Target, thioredoxin from Roseivirga (possibly one domain of the full protein): MKGKFDALVSQDQPVLVDFYADWCGPCQMMVPVLKEVAQEMGDRLKVIKVDVDKNQPIAQRFGVRSIPMLILFKSGEIQWKKAGAITKRELTQLLSQV
Starting binder, an 87-residue minibinder: GEKEEIEYMLRIGAEDLIKQAIELIYAIIRFLIIKKSRNSKKLSKEEIKYLMKEIMKKMRRFEFPLNSFIALRRRFRGEEEDEEEQD

Backbone model:
């Protein structure tokens, strides 16, 4: 996924990356939030999920020291990072600012 | 509303942290029990590598959620509200 990750986050379309792990209870709270936001935004937002156990170099590259962690990319550049679970309302507000 | 949602997220996060802490403690206790059961005989290099790998796995599983919980708690306690008002 490493080479494909760079291609995915370099698109003109904003890319929201969810860093998670299967053993992380709070990470599961983000699943319905991300699903609803993805449905509402359609083609205006791409959501990808990165398992930190399977993709340790990617997590290290972006300094991910907490999960869940959300990072928004636009044209390959980080717009913001948010550590910890967030509400749909908070995520929608963050997405509207970019 | 949203405050109740954040309080729920904090409770789930705390419960998950307790679970991960127990798993880490168990990994350490398992190492100590195996060492004691050997009656002063040395653990093999392979046994030490395995036990350390298990401890390090549980450490990672505890550290990442802990950092996220700390960040969420700060937002709930209003520390980020002070930062937002500085604009």

Thioredoxin is a small redox protein whose active site carries the motif Trp-Cys-Gly-Pro-Cys, here target residues 23 to 27. The binder sat over this motif and the surfaces beside it: the loop around target Val64 to Pro68, the strand and loop from Lys82 to Thr87, and the helix end at Lys88 and Arg89. Both the structures and the binding outcomes on this page were computed, and none was measured.

Two binder helices made the interface. In helix 1, Glu2 paired with target Arg89, Tyr8, Met9 and Ile12 covered target Met29, and Asp16 and Gln20 hydrogen-bonded to the backbone of target Gly25 and Trp23. In helix 2, Phe64 filled a pocket formed by target Val52, Arg65, Ser66 and Ile67. Around it, Arg61 and Pro65 lay against target Trp23, Asn67 and Ser68 held the backbone of target Arg65 and Ile67, and Arg75 formed a salt bridge with target Glu90.

Each mutant below was built on the template, meaning the best design up to that point.

### Mutant 1: Glu5Arg, Arg60Gly, Asn67His

This mutant carried Glu5Arg in helix 1 and Arg60Gly and Asn67His in helix 2. Its predicted binding was judged worse than the template's, so the template stayed as it was. In the template, Glu5 lay against target Thr87, Arg60 made only slight contact with target Trp23, and Asn67 hydrogen-bonded to the backbone of target Arg65 while touching Ser66. The model gave no reliable placement for the new side chains. Glycine loosens helices, which may have contributed, but the three substitutions were not separated.

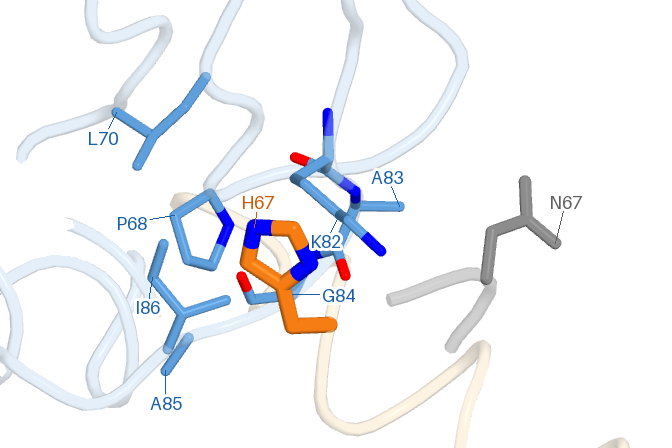
Asn67His, laid onto the earlier design's pose, with the old side chain in gray, the new one in orange and target residues including Pro68, Lys82 and Ala85 in blue. Here and below, any dashes link polar atoms that lie close in one sampled model; the text follows the consensus of the predictions, so the two can differ.

### Mutant 2: Ile6Pro, Phe64Leu, Leu72Ile

Here Ile6Pro in helix 1 was combined with Phe64Leu and Leu72Ile in helix 2. Judged against the template, the mutant's modelled hold on the target was looser, and the template was kept. Phe64 had been the large contact, filling the pocket of target Val52, Arg65, Ser66 and Ile67. Ile6 and Leu72 only grazed target Thr87 and Ala85. No trustworthy pose came back for the mutant. Proline tends to break helices, so Ile6Pro may have disturbed helix 1 itself, though the loss of the Phe64 ring cannot be ruled out as the cause.

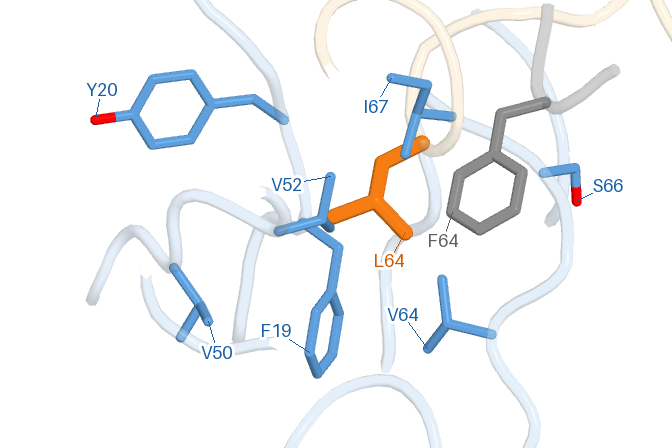
Phe64Leu, laid onto the earlier design's pose, near target Val52, Val64, Ser66 and Ile67.

### Mutant 3: Glu5Lys, Gln20Glu

Both substitutions, Glu5Lys and Gln20Glu, fell in helix 1. Their likely effect was weaker binding, by prediction, and neither was carried forward. Glu5 had rested on target Thr87, and Gln20 had hydrogen-bonded to the backbone of target Trp23. The mutant's own contacts could not be read with confidence. One possible reason is that Gln20Glu put a negative charge where a neutral polar group had served, but Glu5Lys reversed a charge at the same time.

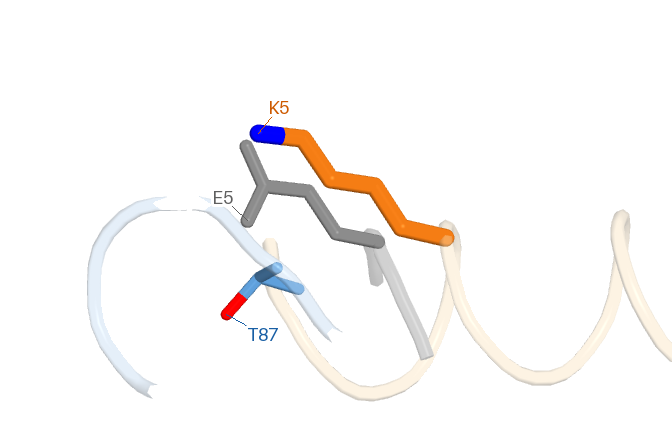
Glu5Lys beside target Thr87.

### Mutant 4: Glu5Tyr, Phe64His

Glu5Tyr in helix 1 was paired with Phe64His in helix 2. With the template as the point of comparison, the predicted binding outcome was a loss, and the template did not change. Glu5 touched target Thr87, while Phe64 was buried among target Val52, Arg65, Ser66 and Ile67. Again the model did not settle on a dependable arrangement. Histidine is smaller and more polar than phenylalanine, which may suit this largely greasy pocket less well. Glu5Tyr remained a possible contributor.

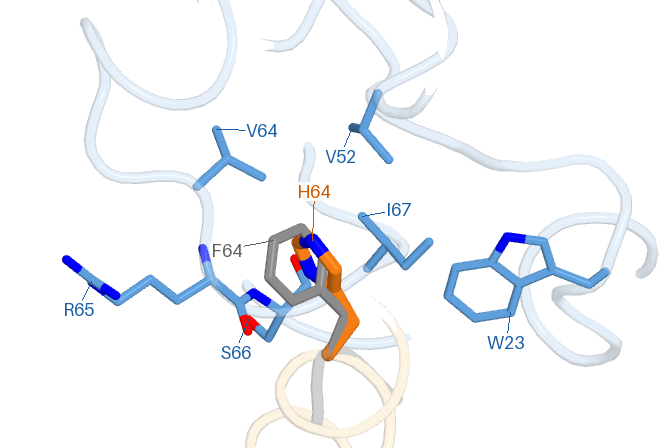
Phe64His near target Trp23, Val52, Arg65, Ser66 and Ile67.

### Mutant 5: Pro65Met, Glu81Lys

This mutant combined Pro65Met in helix 2 with Glu81Lys in the loop that follows. Its predicted binding was judged far better than the template's, and it became the new template. Pro65 had touched only target Trp23. Met65 reached Trp23, Cys24, Pro26 and Ile67, all on or beside the active-site motif. Nearby, Arg60 gained a hydrogen bond to the backbone of target Val52 and contact with Gln56, and Phe64 now also met Trp23. Residue 81 had no steady target contact before or after, so the longer, flexible Met65 side chain was the likelier source of the gain, although the pair was never split.

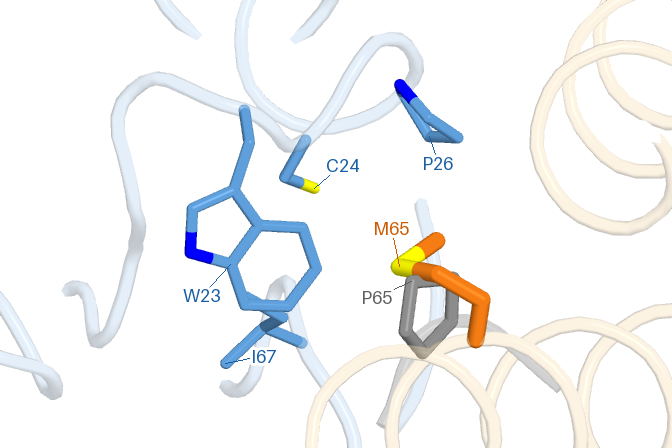
Pro65Met beside target Trp23, Cys24, Pro26 and Ile67.

### Mutant 6: Met9Lys, Asp16Leu, Asn67Phe

Met9Lys and Asp16Leu changed helix 1, and Asn67Phe changed helix 2. Judged against the template, the mutant's computed hold on the target was much looser, and all three were dropped. Met9 had covered target Met29, Ala85, Ile86 and Thr87. Asp16 and Asn67 had hydrogen-bonded to the backbone of target Gly25 and Arg65. No reliable pose showed what replaced these contacts. The mutant placed a charge at a greasy contact and greasy groups at two polar ones, a mismatch that probably explains the loss without saying which substitution cost most.

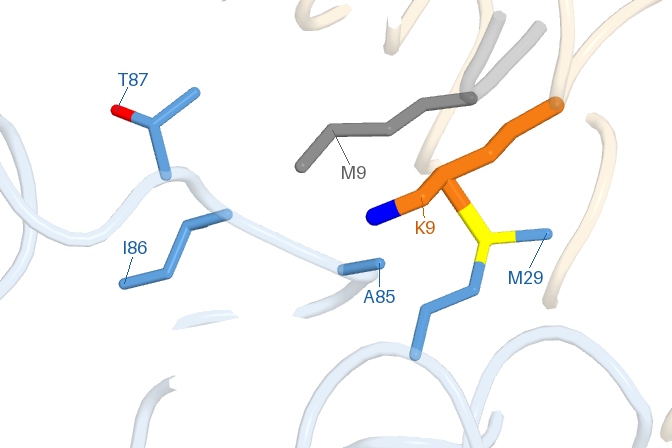
Met9Lys near target Met29, Ala85, Ile86 and Thr87.

### Mutant 7: Met9His, Phe64Tyr, Leu72His

Met9His lay in helix 1, with Phe64Tyr and Leu72His in helix 2. The likely effect of the set was stronger binding, by prediction, and it became the template. His9 kept target Met29, Ala85 and Ile86 but let go of Thr87. Tyr64 kept every contact of Phe64 and added Val64. His72 changed most: Leu72 had only brushed Ala85, whereas His72 touched Pro26, Gly84 and Ala85 and hydrogen-bonded to the backbone of Ala85. Arg61 also gained a salt bridge with target Asp53, while Arg60 lost its own. The new polar contact at position 72 may have helped, but credit belongs to the set.

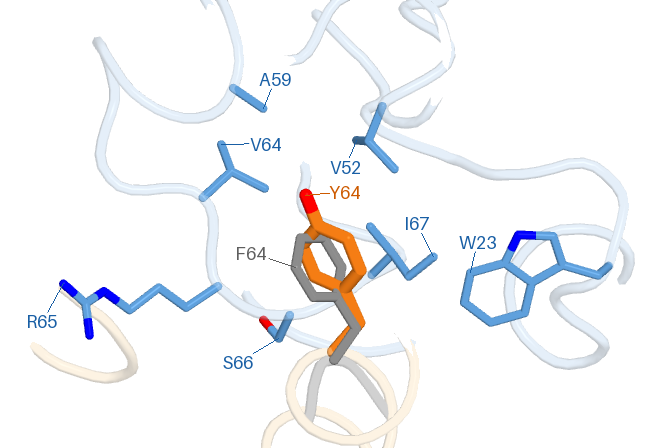
Phe64Tyr in the pocket of target Trp23, Val52, Val64, Arg65, Ser66 and Ile67.

### Mutant 8: Arg61Phe, Glu63Ile

Arg61Phe and Glu63Ile sat two positions apart in helix 2. Compared with the template, the predicted outcome was a large loss, and the template stood. Arg61 had lain against target Trp23 and formed a salt bridge with target Asp53, and Glu63 had formed one with target Arg65. The mutant's pose was too uncertain to show new contacts. Neither phenylalanine nor isoleucine can form a salt bridge, so the loss of both charge pairs is a reasonable explanation.

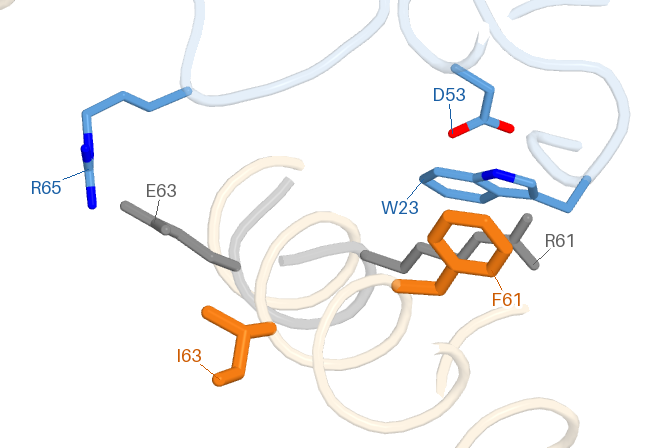
Arg61Phe and Glu63Ile near target Trp23, Asp53 and Arg65.

### Mutant 9: Ile12Leu, Asn67Met

Ile12Leu was in helix 1 and Asn67Met in helix 2. Predicted binding was judged far worse than the template's, and neither substitution was kept. Leu12 still met target Pro26 and Met29 but no longer Gly25. Met67 still lay on Arg65 and Ser66 but lost the hydrogen bond to the Arg65 backbone, which a methionine side chain is poorly suited to replace. That may be part of the cause. Contacts elsewhere thinned too, including Glu2 with target Thr87 and Ala71 with target Ala83.

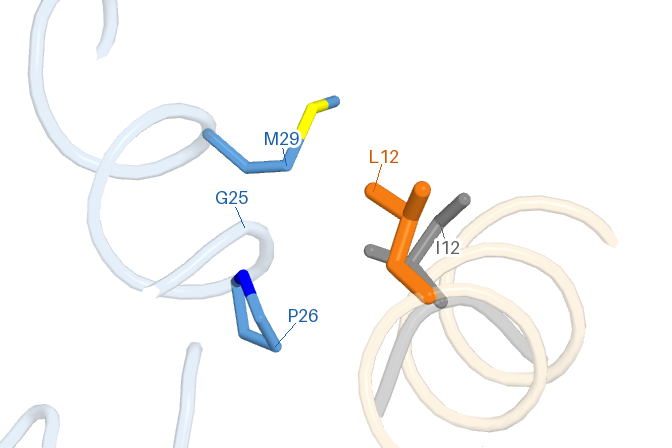
Ile12Leu beside target Gly25, Pro26 and Met29.

### Mutant 10: Glu5Thr, Glu63Tyr, Glu80Lys

The substitutions were Glu5Thr in helix 1, Glu63Tyr in helix 2 and Glu80Lys in the loop after it. The mutant's hold on the target was predicted to be much looser than the template's, and the template carried on unchanged. Thr5 still touched target Thr87. Tyr63 barely met Arg65, where Glu63 had made a salt bridge, and Lys80 gave up the salt bridge Glu80 had formed with target Lys82. Arg60 gained contacts with Gln56, evidently not enough to compensate. Removing two negative charges that faced positive target residues probably hurt.

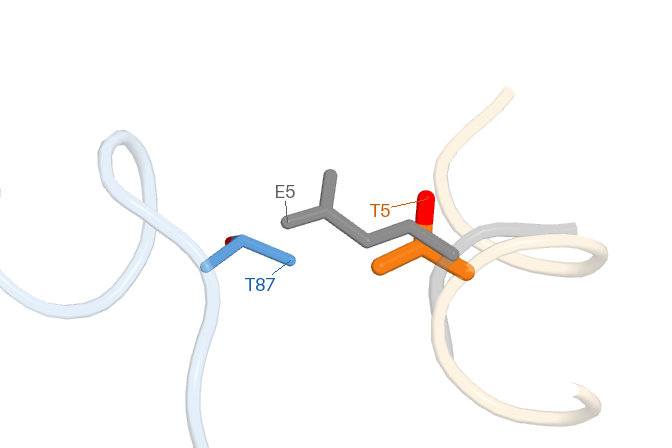
Glu5Thr beside target Thr87.

### Mutant 11: Gln20Phe, Glu80Met, Asp87Ala

Gln20Phe lay in helix 1, with Glu80Met and Asp87Ala in the C-terminal loop. The likely effect was weaker binding, by prediction, and the template was retained. Phe20 still covered target Trp23, as Gln20 had. Met80 lost the salt bridge with target Lys82, and Ala87 lost only a slight contact with target Arg65. The missing charge pair at position 80 is one possible reason, but the contacts do not settle the matter.

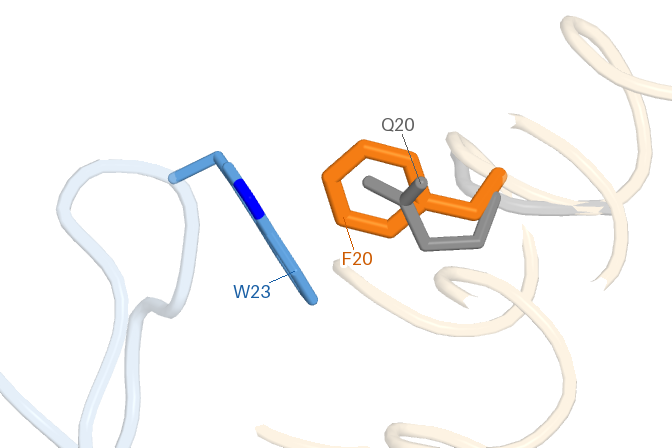
Gln20Phe against target Trp23.

### Mutant 12: Met65Thr, Arg75His, Glu83Arg

Met65Thr and Arg75His changed helix 2, and Glu83Arg changed the loop. The predicted binding outcome was a large loss relative to the template, which was left alone. Met65 had covered target Trp23, Cys24 and Pro26, but Thr65 only grazed Trp23. Arg75 had hydrogen-bonded to the backbone of Ala83 and Ala85 and bridged to Glu90. His75 kept none of that and made one hydrogen bond to Lys82. Position 83 made no notable target contact either way. Both helix 2 replacements were shorter, so lost reach is a plausible cause.

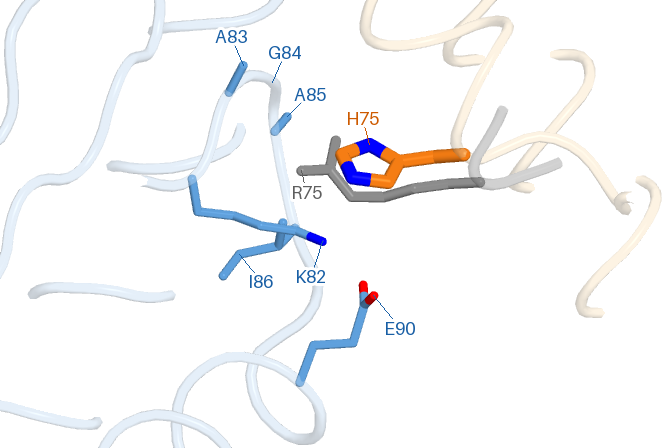
Arg75His near target Lys82, Ala83, Ala85, Ile86 and Glu90.

### Mutant 13: Tyr64Asp, Glu85Leu

Tyr64Asp was in helix 2 and Glu85Leu in the C-terminal loop. Predicted binding was judged far worse than the template's, and both substitutions were discarded. Tyr64 had met target Trp23, Val52, Val64, Arg65, Ser66 and Ile67, while Glu85 had touched only Ala83. The mutant had no dependable pose. Aspartate is small and charged and cannot fill the space of an aromatic ring, which probably accounts for much of the loss.

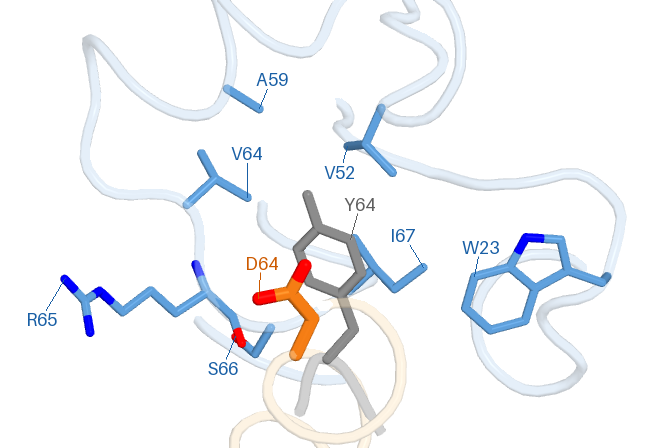
Tyr64Asp, laid onto the earlier design's pose, near target Trp23, Val52, Val64, Arg65 and Ile67.

### Mutant 14: Ile12Ala, Asp16Ser, Ala71Ile

Ile12Ala and Asp16Ser were in helix 1 and Ala71Ile in helix 2. The mutant's modelled hold was firmer than the template's, and it became the new template. Ala12 kept target Pro26 but gave up Gly25 and Met29. Ser16 preserved the hydrogen bond to the Gly25 backbone, and Ile71 stayed on target Ala83. Elsewhere, Glu2 lost Thr87 and Glu63 lost its salt bridge with Arg65. On balance contacts were lost, so they do not explain the gain, and no single substitution can be credited.

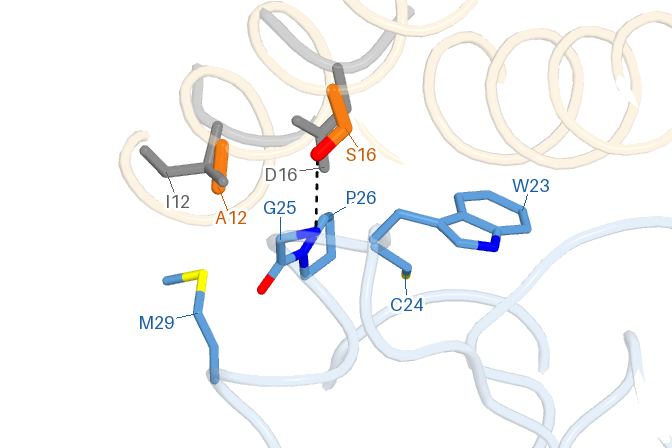
Ile12Ala and Asp16Ser near target Trp23, Gly25, Pro26 and Met29.

### Mutant 15: Glu2Leu, Ala12Val, Glu85Ala

Glu2Leu and Ala12Val changed helix 1, and Glu85Ala changed the C-terminal loop. The likely effect was much weaker binding, by prediction, and the template held. Glu2 had formed a salt bridge with target Arg89. Leu2 instead lay on Met29 and Thr87, and the whole binder shifted. Val12 lost Pro26, Tyr8 lost Met29, and His9 lost its hydrogen bond to the Ala85 backbone. Residue 85 had no steady contact before or after. Leucine cannot pair with arginine's charge, which may have helped release the original pose.

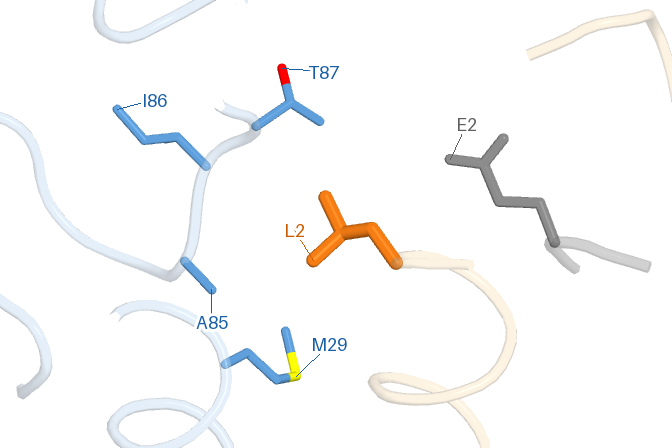
Glu2Leu, with the old binder laid onto the new pose, near target Met29, Ala85, Ile86 and Thr87.

### Mutant 16: Glu2Leu, Lys35Arg

Glu2Leu was paired with Lys35Arg, also in helix 1. Compared with the template, the predicted outcome was a large loss, and the template was not replaced. Leu2 covered target Ile86 and Thr87 in place of the salt bridge with Arg89. The binder shifted again, with Tyr8 losing Met29 and His9 losing the Ala85 backbone. Residue 35 touched nothing steadily in either design, so the missing charge at position 2 was the likelier cause.

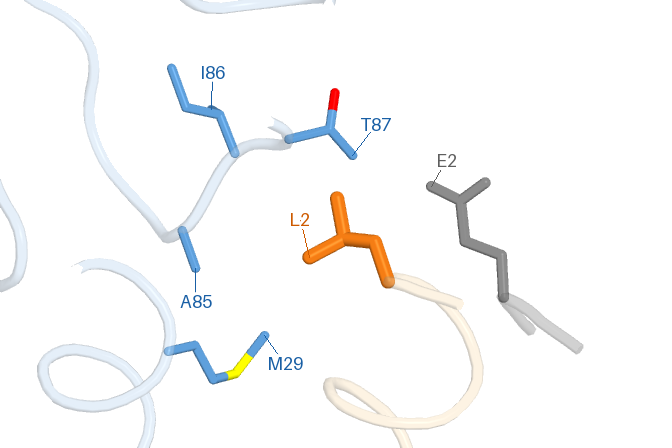
Glu2Leu, with the old binder laid onto the new pose, near target Met29, Ala85, Ile86 and Thr87.

### Final design

The best design overall was mutant 14, predicted to bind far better than the starting binder.

Final binder: GEKEEIEYHLRAGAESLIKQAIELIYAIIRFLIIKKSRNSKKLSKEEIKYLMKEIMKKMRRFEYMLNSFIIHRRRFRGEEKDEEEQD

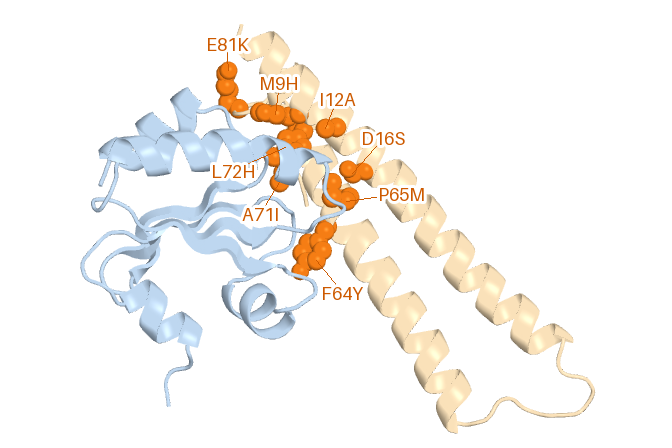
The whole final complex, with the target in pale blue, the binder in pale orange and the side chains that differ from the start shown as orange spheres.

### What this target wanted from a binder

The predictions favored a large aromatic at position 64, in the pocket between target Trp23, Val52 and Ile67. Phenylalanine and tyrosine appeared in the templates, while every mutant with leucine, histidine or aspartate there lost. Position 65 favored a long, flexible, greasy side chain over the active-site motif, with methionine ahead of proline and, less certainly, threonine.

Charge mattered at the edges. The predictions favored keeping Glu2 opposite target Arg89, Arg61 opposite Asp53, and Arg75 along the Ala83 to Ala85 backbone. Evidence was strongest for Glu2, since both mutants with leucine there shifted and lost. Glu63 was less clear, because its salt bridge disappeared in a mutant that gained.

Small polar groups suited the exposed backbone of the target: Asn67 at Arg65, Ser16 at Gly25 and His72 at Ala85. All three replacements of Asn67 came in losing mutants, though always with other changes. Position 9 accepted methionine or histidine, but lysine came in a mutant that lost heavily. Position 12 tolerated alanine, for reasons the contacts do not show.

The changes to avoid, on these predictions, were greasy residues in place of paired charges, charged or undersized ones in the position 64 pocket, and proline within a helix. Most substitutions were tried in groups, so these lessons are best tested one residue at a time.